# Fitting two helices against the strands and loops of SufT

A surface that mixes greasy side chains with amides, charges and backbone groups poses a chemical problem: a binder must cover the nonpolar parts while compensating the polar ones for any water they lose. The target here, the putative Fe-S cluster assembly protein SufT from Pseudomonadota, presented such a surface to a 63-residue, two-helix minibinder. All structures and outcomes below were predicted by computation, and none was measured.

Target sequence: MAYEREVVLTKRDIEARIIPAGTEIVIPADTFVTITQSLGGTFTVSVNGNLARVEAKDADGLGKESTREDFTPPEDGSVNENQIWEALRSVYDPEIPVNVVDLGLIYDCKLVNDSDQGNRVTITMTLTAPGCGMGPVIADDVKRKVEHVPNVDQVEVNLVFDPPWNNDMLSDEAKLQLGLL

Starting binder: DRKERILEIFKYIFAEAMRAMEEAYQELVEGLDDEDRELIREEYQQQMEALQRMFKRLKARLR

Modelled complex:
């Protein structure tokens, strides 16, 4: 289901990151922005022709309620791999309203639980198009979401382009949502 | 209270204008090559910034 665009007037100064450069900016109060994506608790906005990412902590500045994932930490200090995949399902492409798991962009997820040296997660992923300027933004979103999974100490995200992504990597649900079935 | 109602009307008008301009811009650039897109993008940004300034000036005058 594609999100409808909504133009809102910011209620206060909000922090944002320019897409794709990742440059941190402040969008001042009383600025019109267009919300182009509002999935997974974060927002993609267009402001004066620039795309930017707004985190859940600043949702009120867009006049929206904050939503956050609350995971129950494993008591033994390990990382629950199912929680990693749930976090990945909360990451959306700024231009395609489908999460990165259903897009078939996650090629591998390696988890090393190590009580002495720290729990590490390595994500190997791709993009729908090579040379897309959105790659660093999506990879950063993946890293941030997985870093918030309980007991995760370090996250590495590797972008790869072999094998190349294609439409067959979409889940059946994603194909239906995008009108390809 | 009258000034606040007038401000709300102008918020709606500016939001609709920005939506319409964004839609027109997206349709315009779909048919262009990368060189023409970049030229028009720069002008689009300036026009959107000008609308933001116009609204801020209006809001200040209503106070």
């Amino acid at each position: 289901m594609a999100y409808e665009r909504e133009v809102v007037l910011t209620k206060r100064d909000i922090e944002a990151r320019i897409i794709p450069a990742g440059t941190e900016i402040v969008i001042p109060a009383d600025t019109f922005v267009t919300i182009t994506q509002s999935l997974g608790g974060t927002f993609t906005v267009s402001v004066n022709g620039n795309l930017a990412r707004v985190e859940a902590k600043d949702a009120d500045g867009l006049g929206k309620e904050s939503t956050r994932e609350d995971f129950t930490p494993p008591e033994d200090g390990s990382v629950n791999e199912n929680q990693i995949w749930e976090a990945l399902r909360s990451v959306y492409d700024p231009e395609i309203p489908v999460n990165v798991v259903d897009l078939g962009l996650i090629y591998d997820c390696k988890l090393v639980n190590d009580s002495d040296q720290g729990n590490r997660v390595t994500i190997t992923m791709t993009l729908t198009a090579p040379g897309c300027g959105m790659g660093p933004v999506i990879a950063d979103d993946v890293k941030r979401k997985v870093e918030h999974v309980p007991n995760v100490d370090q996250v590495e995200v590797n972008l790869v382009f072999d094998p190349p992504w294609n439409n067959d990597m979409l889940s059946d649900e994603a194909k239906l949502q995008l009108g390809l079935l | 209270d009258r000034k606040e109602r007038i401000l709300e009307i102008f918020k709606y008008i500016f939001a609709e204008a920005m939506r319409a301009m964004e839609e027109a811009y997206q349709e315009l650039v779909e048919g262009l090559d990368d060189e023409d897109r970049e030229l028009i993008r720069e002008e689009y940004q300036q026009q959107m910034e000008a609308l933001q300034r116009m609204f801020k000036r209006l809001k200040a005058r209503l106070r």

Each step applied replacements to the binder and compared the result with the reference, the best design up to that point.

## The strands around target L9 and F32

Step 1 was R19->L/F55->W. Binder R19 had rested on target V7, and F55 on target L9 and F32. The score did not separate the variant from the reference. L19 reached target R5 as well as V7, while W55 kept both nonpolar partners and hydrogen-bonded to target D30. Hydrogen bonds from binder E22 and Q45 disappeared, perhaps offsetting these gains.

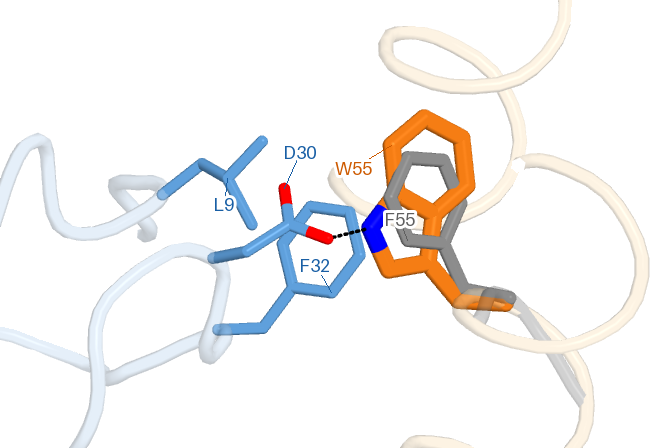
F55->W by target L9, D30 and F32, with the old binder laid onto the new pose (old side chain gray, new orange, target residues blue). Each close-up shows one of several predicted models, with close polar atoms joined by dashes; the text goes by what most predictions agree on, which may be fewer bonds.

In step 2, Y44->G/F55->Y changed the same phenylalanine and a tyrosine that had lain against target G49. The result was level with the reference. G44 had no steady partner, but Y55 still covered L9 and F32, suggesting that this patch accepted several kinds of ring.

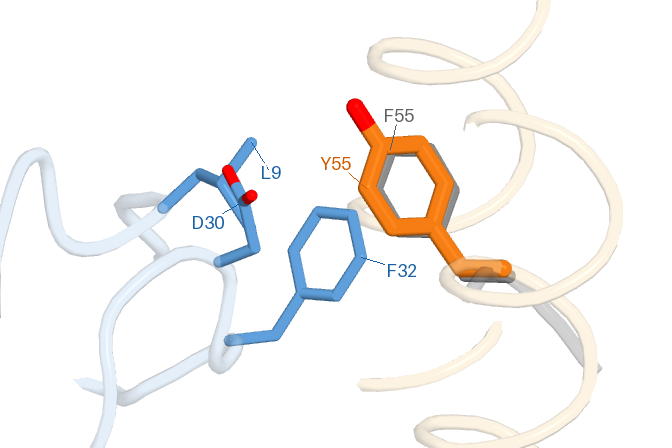
F55->Y with target L9, D30 and F32.

Step 3, F14->K/A15->D, altered two first-helix residues that had touched target F32, with A15 also meeting target V7. This variant was far inferior by the score, and could not be placed confidently on the target. Burying charges against hydrocarbon costs them their hydration, a likely cause, although the two replacements were not tested separately.

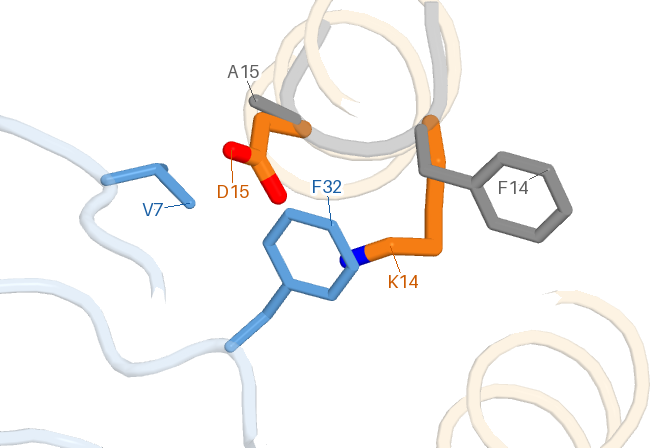
F14->K/A15->D near target V7 and F32, with the variant laid onto the earlier design's pose.

## Target N48, F32 and their surroundings

Step 4 introduced F10->L/E49->M. Binder F10 had lacked a steady target contact, whereas E49 had leaned on target N48. The pair proved superior by the score and became the reference. L10 stayed off the interface, and M49 kept the same neighbor. Methionine may have covered N48 without the cost of partly burying a carboxylate, but an effect of L10 within the binder was also possible.

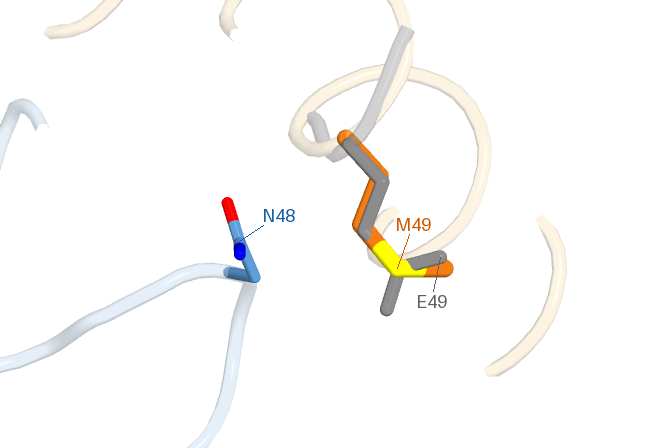
E49->M beside target N48.

Step 5, F14->M/Q26->D, replaced a ring on target F32 and a glutamine that had only grazed target R5. The design scored about the same, so the reference stood. M14 maintained the contact, suggesting that a nonpolar chain could stand in for the ring. D26 formed a salt bridge with R5, with no net benefit in this pairing.

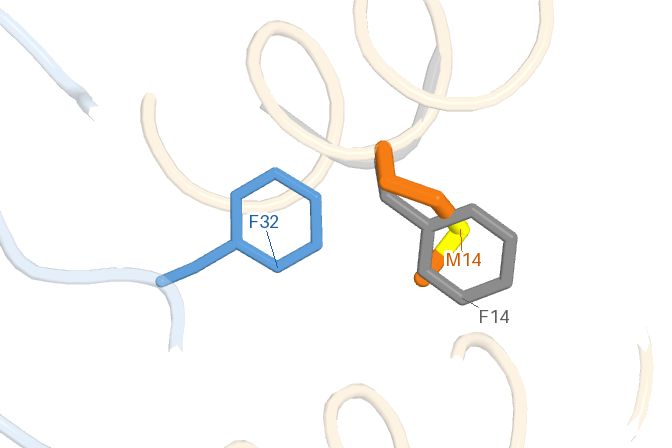
F14->M against target F32.

M48->Y/Q52->R came in step 6. Binder M48 had touched target N48. Q52 had sat against target T31 and F32, hydrogen-bonding to both the F32 backbone and N48. By the score, the variant was greatly inferior. Y48 spread onto target T31 and V47 and bonded to the F32 backbone, while R52 shifted its hydrogen bonds to target A29, D30 and T31. The larger side chains found new partners, but probably displaced a better-fitting arrangement around the glutamine.

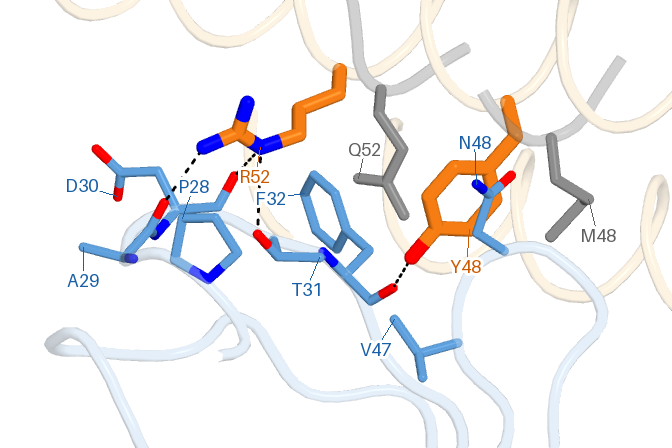
M48->Y/Q52->R among target P28, A29, D30, T31, F32, V47 and N48.

## The target loops and the binder's periphery

Step 7 was R41->H/K56->R. Binder R41 had hydrogen-bonded to target N50 and the backbone of target G49, and K56 had rested on target D30. The new design was superior by the score and took over as the reference. H41 gave up N50 but kept the backbone bond and settled against G49. R56 bonded to the D30 backbone and to target T31. Arginine's several hydrogen-bond donors plausibly suited this polar stretch, though histidine's compact fit could also have contributed.

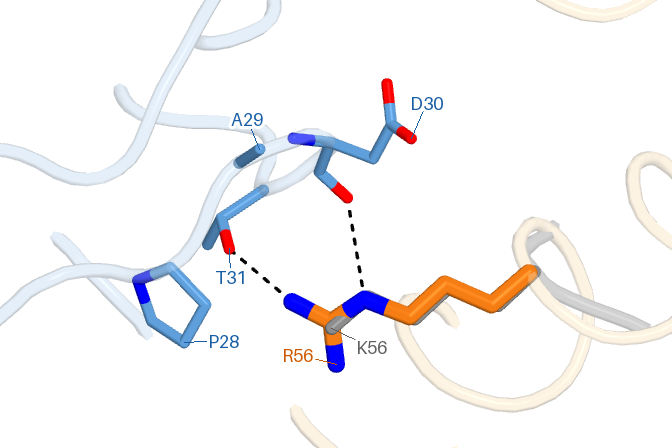
K56->R by target P28, A29, D30 and T31.

Step 8 combined R19->A/M48->L/L62->I. R19 had contacted target V7 and M48 target N48, while L62 had no consistent partner. The score was essentially unchanged, and the reference was retained. A19 only brushed V7, L48 preserved the N48 contact, and I62 remained off the target. Binder Y44 left target G49. The long arginine at 19 appeared dispensable.

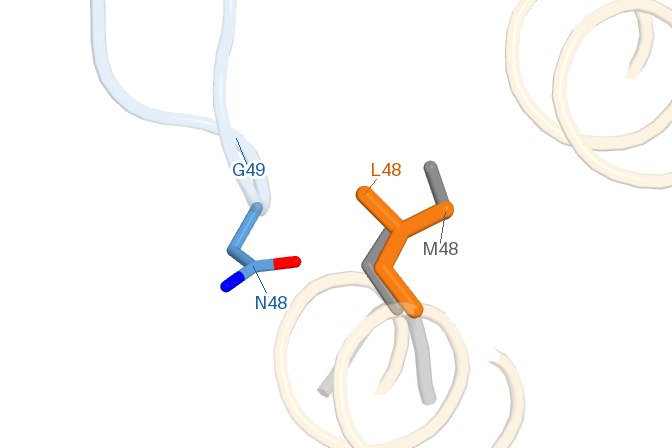
M48->L near target N48 and G49.

Step 9, I9->A/R63->E, involved two binder positions without steady target contacts. The variant was on a par with the reference. Neither new residue engaged the target, which probably explained why even a charge reversal at the binder's end mattered so little.

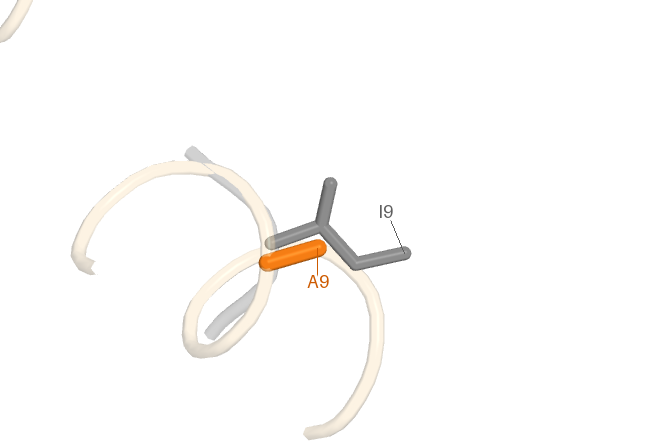
I9->A, with no target residue close enough to draw.

## Target F32 and its flanks

In step 10, M18->F/Q52->M changed a methionine on target F32 and the glutamine bonded to the F32 backbone and target N48. The score judged this far inferior. F18 still touched F32, and M52 still lay on target T31 and F32, but both hydrogen bonds from 52 were gone, as were others from binder H41 and Q45. Methionine resembles glutamine in length but lacks its amide, so it may have left polar groups covered and unsatisfied. The bulk of F18 could have added to the loss.

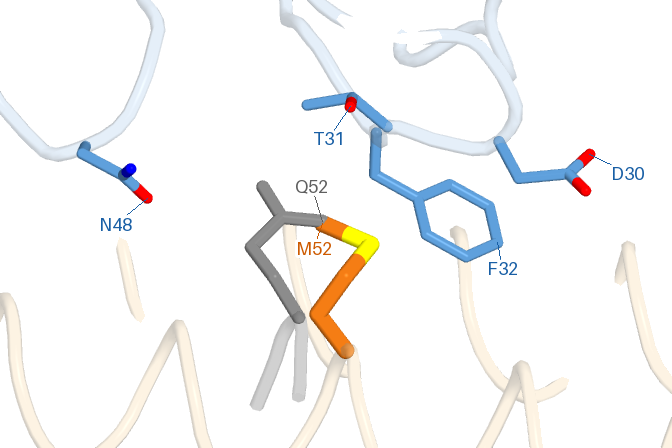
Q52->M with target D30, T31, F32 and N48.

Step 11 made the replacements A15->F/F55->Y/R56->I. A15 had met target V7 and F32, F55 had covered target L9 and F32, and R56 had bonded to target D30 and T31. The design was inferior by a wide margin. F15 kept alanine's partners, Y55 moved from L9 to D30, and I56 made no lasting contact. Hydrogen bonds from binder E22 and H41 also vanished. Since Y55 had been tolerated in step 2, crowding at 15 and the lost bonds at 56 were likelier causes.

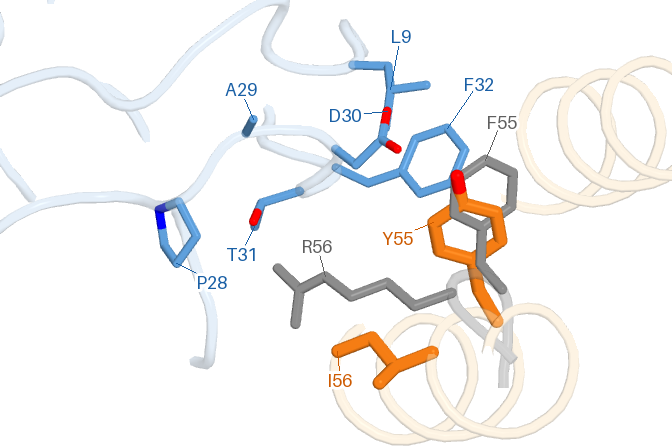
F55->Y/R56->I near target L9, P28, A29, D30, T31 and F32.

Step 12 tested E22->R/Q52->K. Binder E22 had hydrogen-bonded to target T34, and Q52 had linked the F32 backbone to N48. The outcome was much inferior by the score, with no reliable binding pose predicted. Lysine cannot both donate and accept hydrogen bonds as glutamine does, and R22 would have brought positive charge toward target R5. Either might have disrupted the interface.

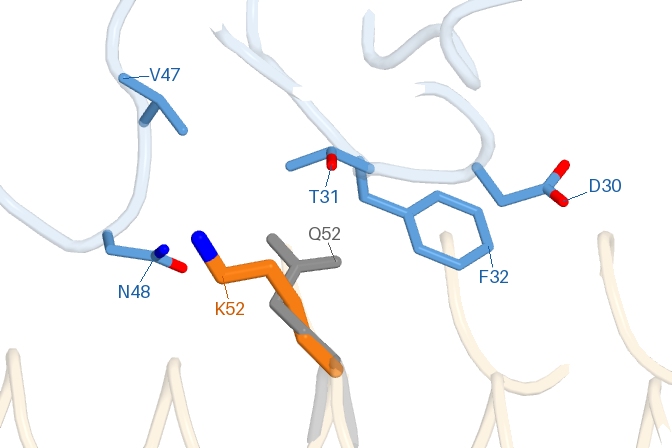
Q52->K near target D30, T31, F32, V47 and N48, with the variant laid onto the earlier design's pose.

## Target R5, V7 and the N48 loop

Step 13 brought M18->V/Q26->E/M48->L. M18 had touched target F32 and M48 target N48, while Q26 had no steady partner in this reference. The combination was superior by the score and was carried forward. V18 contacted target V7 as well as F32, E26 formed a salt bridge with target R5, and L48 stayed on N48. Better nonpolar fit and charge pairing may both have helped. Credit could not be assigned, particularly as L48 and a similar salt bridge had each appeared in earlier ties.

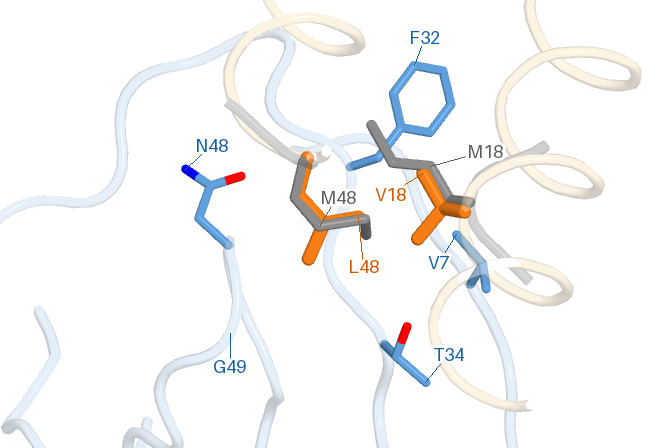
M18->V/M48->L with target V7, F32, T34, N48 and G49.

Step 14, E26->Q/L48->F, exchanged the acid paired with target R5 and the leucine on target N48. It came out inferior to the reference. Q26 no longer held R5. F48 extended onto target G49, while binder Y44 lost that contact and Q45 lost its bond to target N50. The missing charge pair, crowding by the ring, or both could have been responsible.

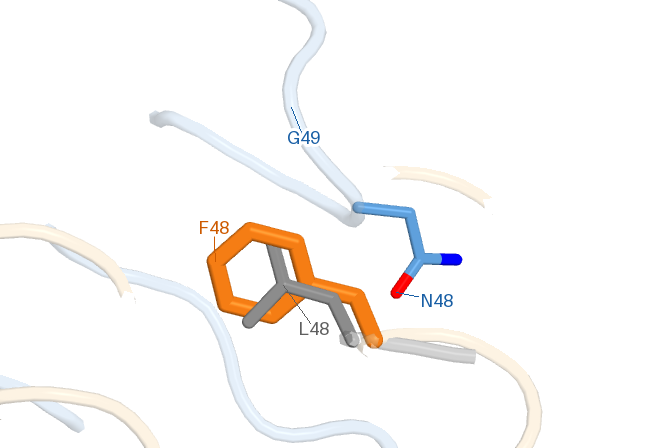
L48->F by target N48 and G49.

In step 15, R19->A/Q47->G shortened an arginine that by then only skimmed target V7 and a glutamine with no regular target contact. The score called it a tie, leaving the reference in place. A19 remained marginal and G47 had no partner, consistent with neither position carrying the interface.

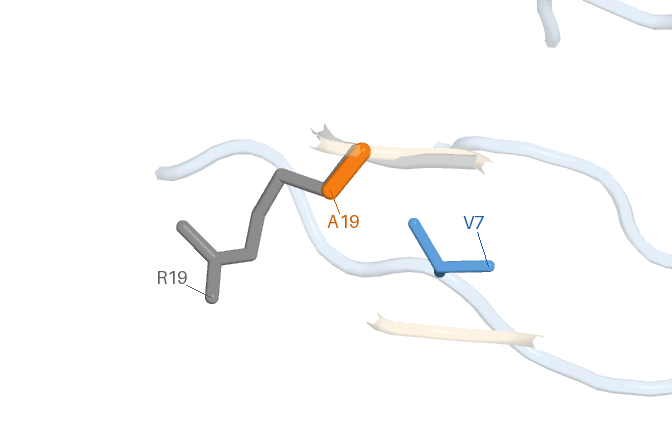
R19->A near target V7.

Step 16 was E26->K/Y44->F/L48->V, at positions that had engaged target R5, G49 and N48, respectively. By the score it was inferior. F44 and V48 kept their partners, but K26 put a positive charge close to R5. Repulsion in place of a salt bridge was the simplest inference, though valine might also have fitted less well.

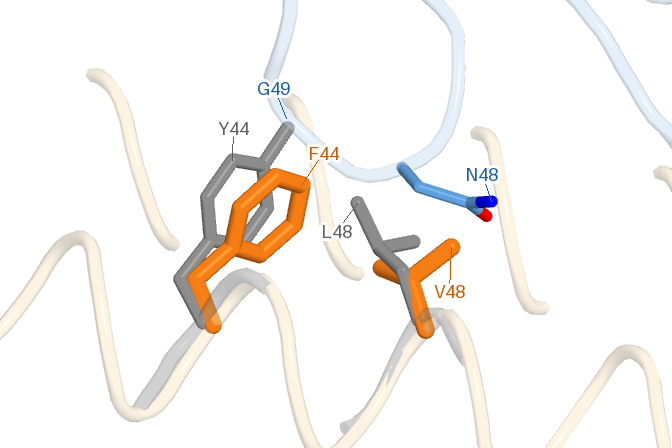
Y44->F/L48->V beside target N48 and G49.

## The second helix from target N48 to D30

Step 17, L48->E/F55->K, replaced the leucine on target N48 and the ring over target L9 and F32. This design was heavily inferior by the score, and its position on the target was uncertain. As in step 3, two nonpolar contact residues had become charged, which probably made them costly to bury.

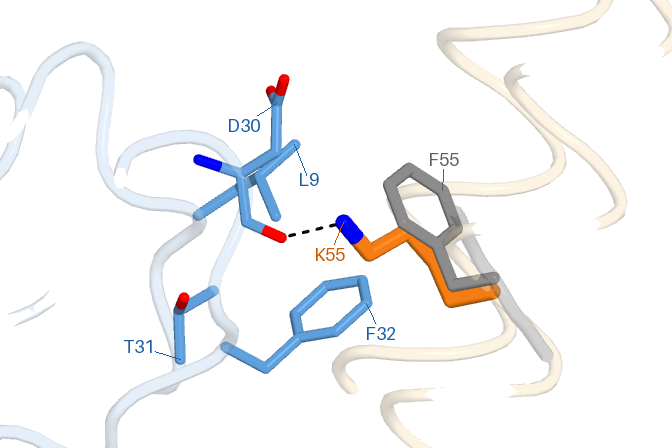
L48->E/F55->K, shown at position 55 with target L9, D30, T31 and F32.

Step 18 applied M49->A/K59->R. M49 had lain on target N48, and K59 had rested on target D30 in a salt bridge. The variant scored as inferior and was not kept. R59 preserved both interactions, whereas A49 scarcely reached N48. Reduced coverage at 49 was therefore the likelier cause, though it was not isolated.

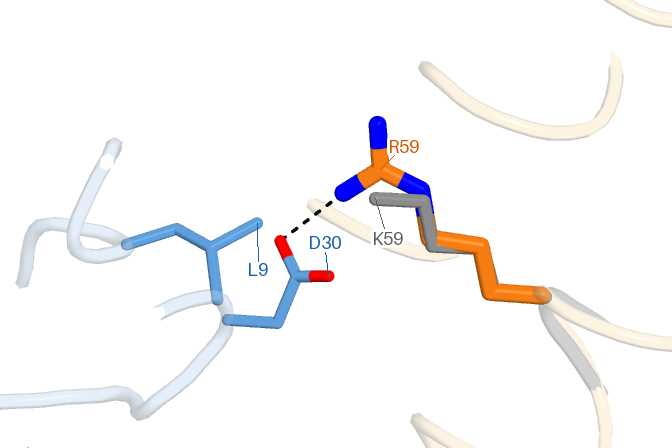
K59->R near target L9 and D30.

## What the site asked of a binder

The best design came from step 13 and carried F10->L/M18->V/Q26->E/R41->H/M48->L/E49->M/K56->R. It was far superior to the start by the score, with a confidently predicted interface.

Final binder: DRKERILEILKYIFAEAVRAMEEAYEELVEGLDDEDRELIHEEYQQQLMALQRMFRRLKARLR

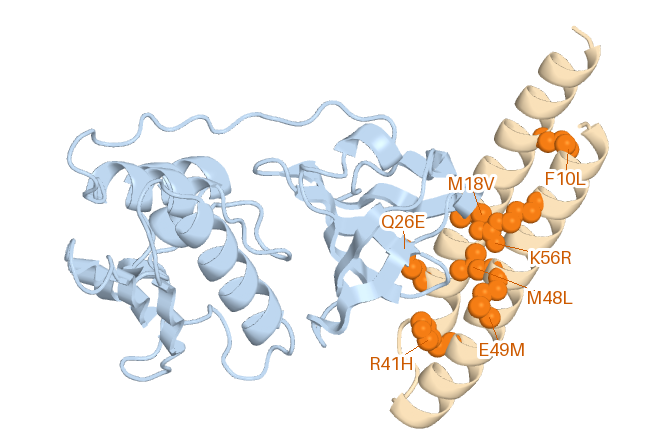
The final complex, with the target pale blue, the binder pale orange, and side chains that differ from the start as orange spheres.

The predictions favored nonpolar cover for target V7, L9 and F32: phenylalanine or methionine at binder 14, small residues such as A15 and V18, and an aromatic ring at 55. Beside this patch they favored Q52, whose amide joined the F32 backbone to target N48. Every variant lacking it fared much worse, although each also carried another replacement.

Around target N48 and G49, the preferred binder had flexible or medium-sized nonpolar side chains, L48 and M49, together with H41. At the rim it matched the target's polar groups, with acids at 22 and 26 facing R5, R56 bonding to D30 and T31, and a positive residue at 59 pairing with D30.

The predictions argued against charges at binder 14, 15, 48 and 55, bulky rings at 15, 18 and 48, positive residues facing target R5, and any loss of the amide at 52.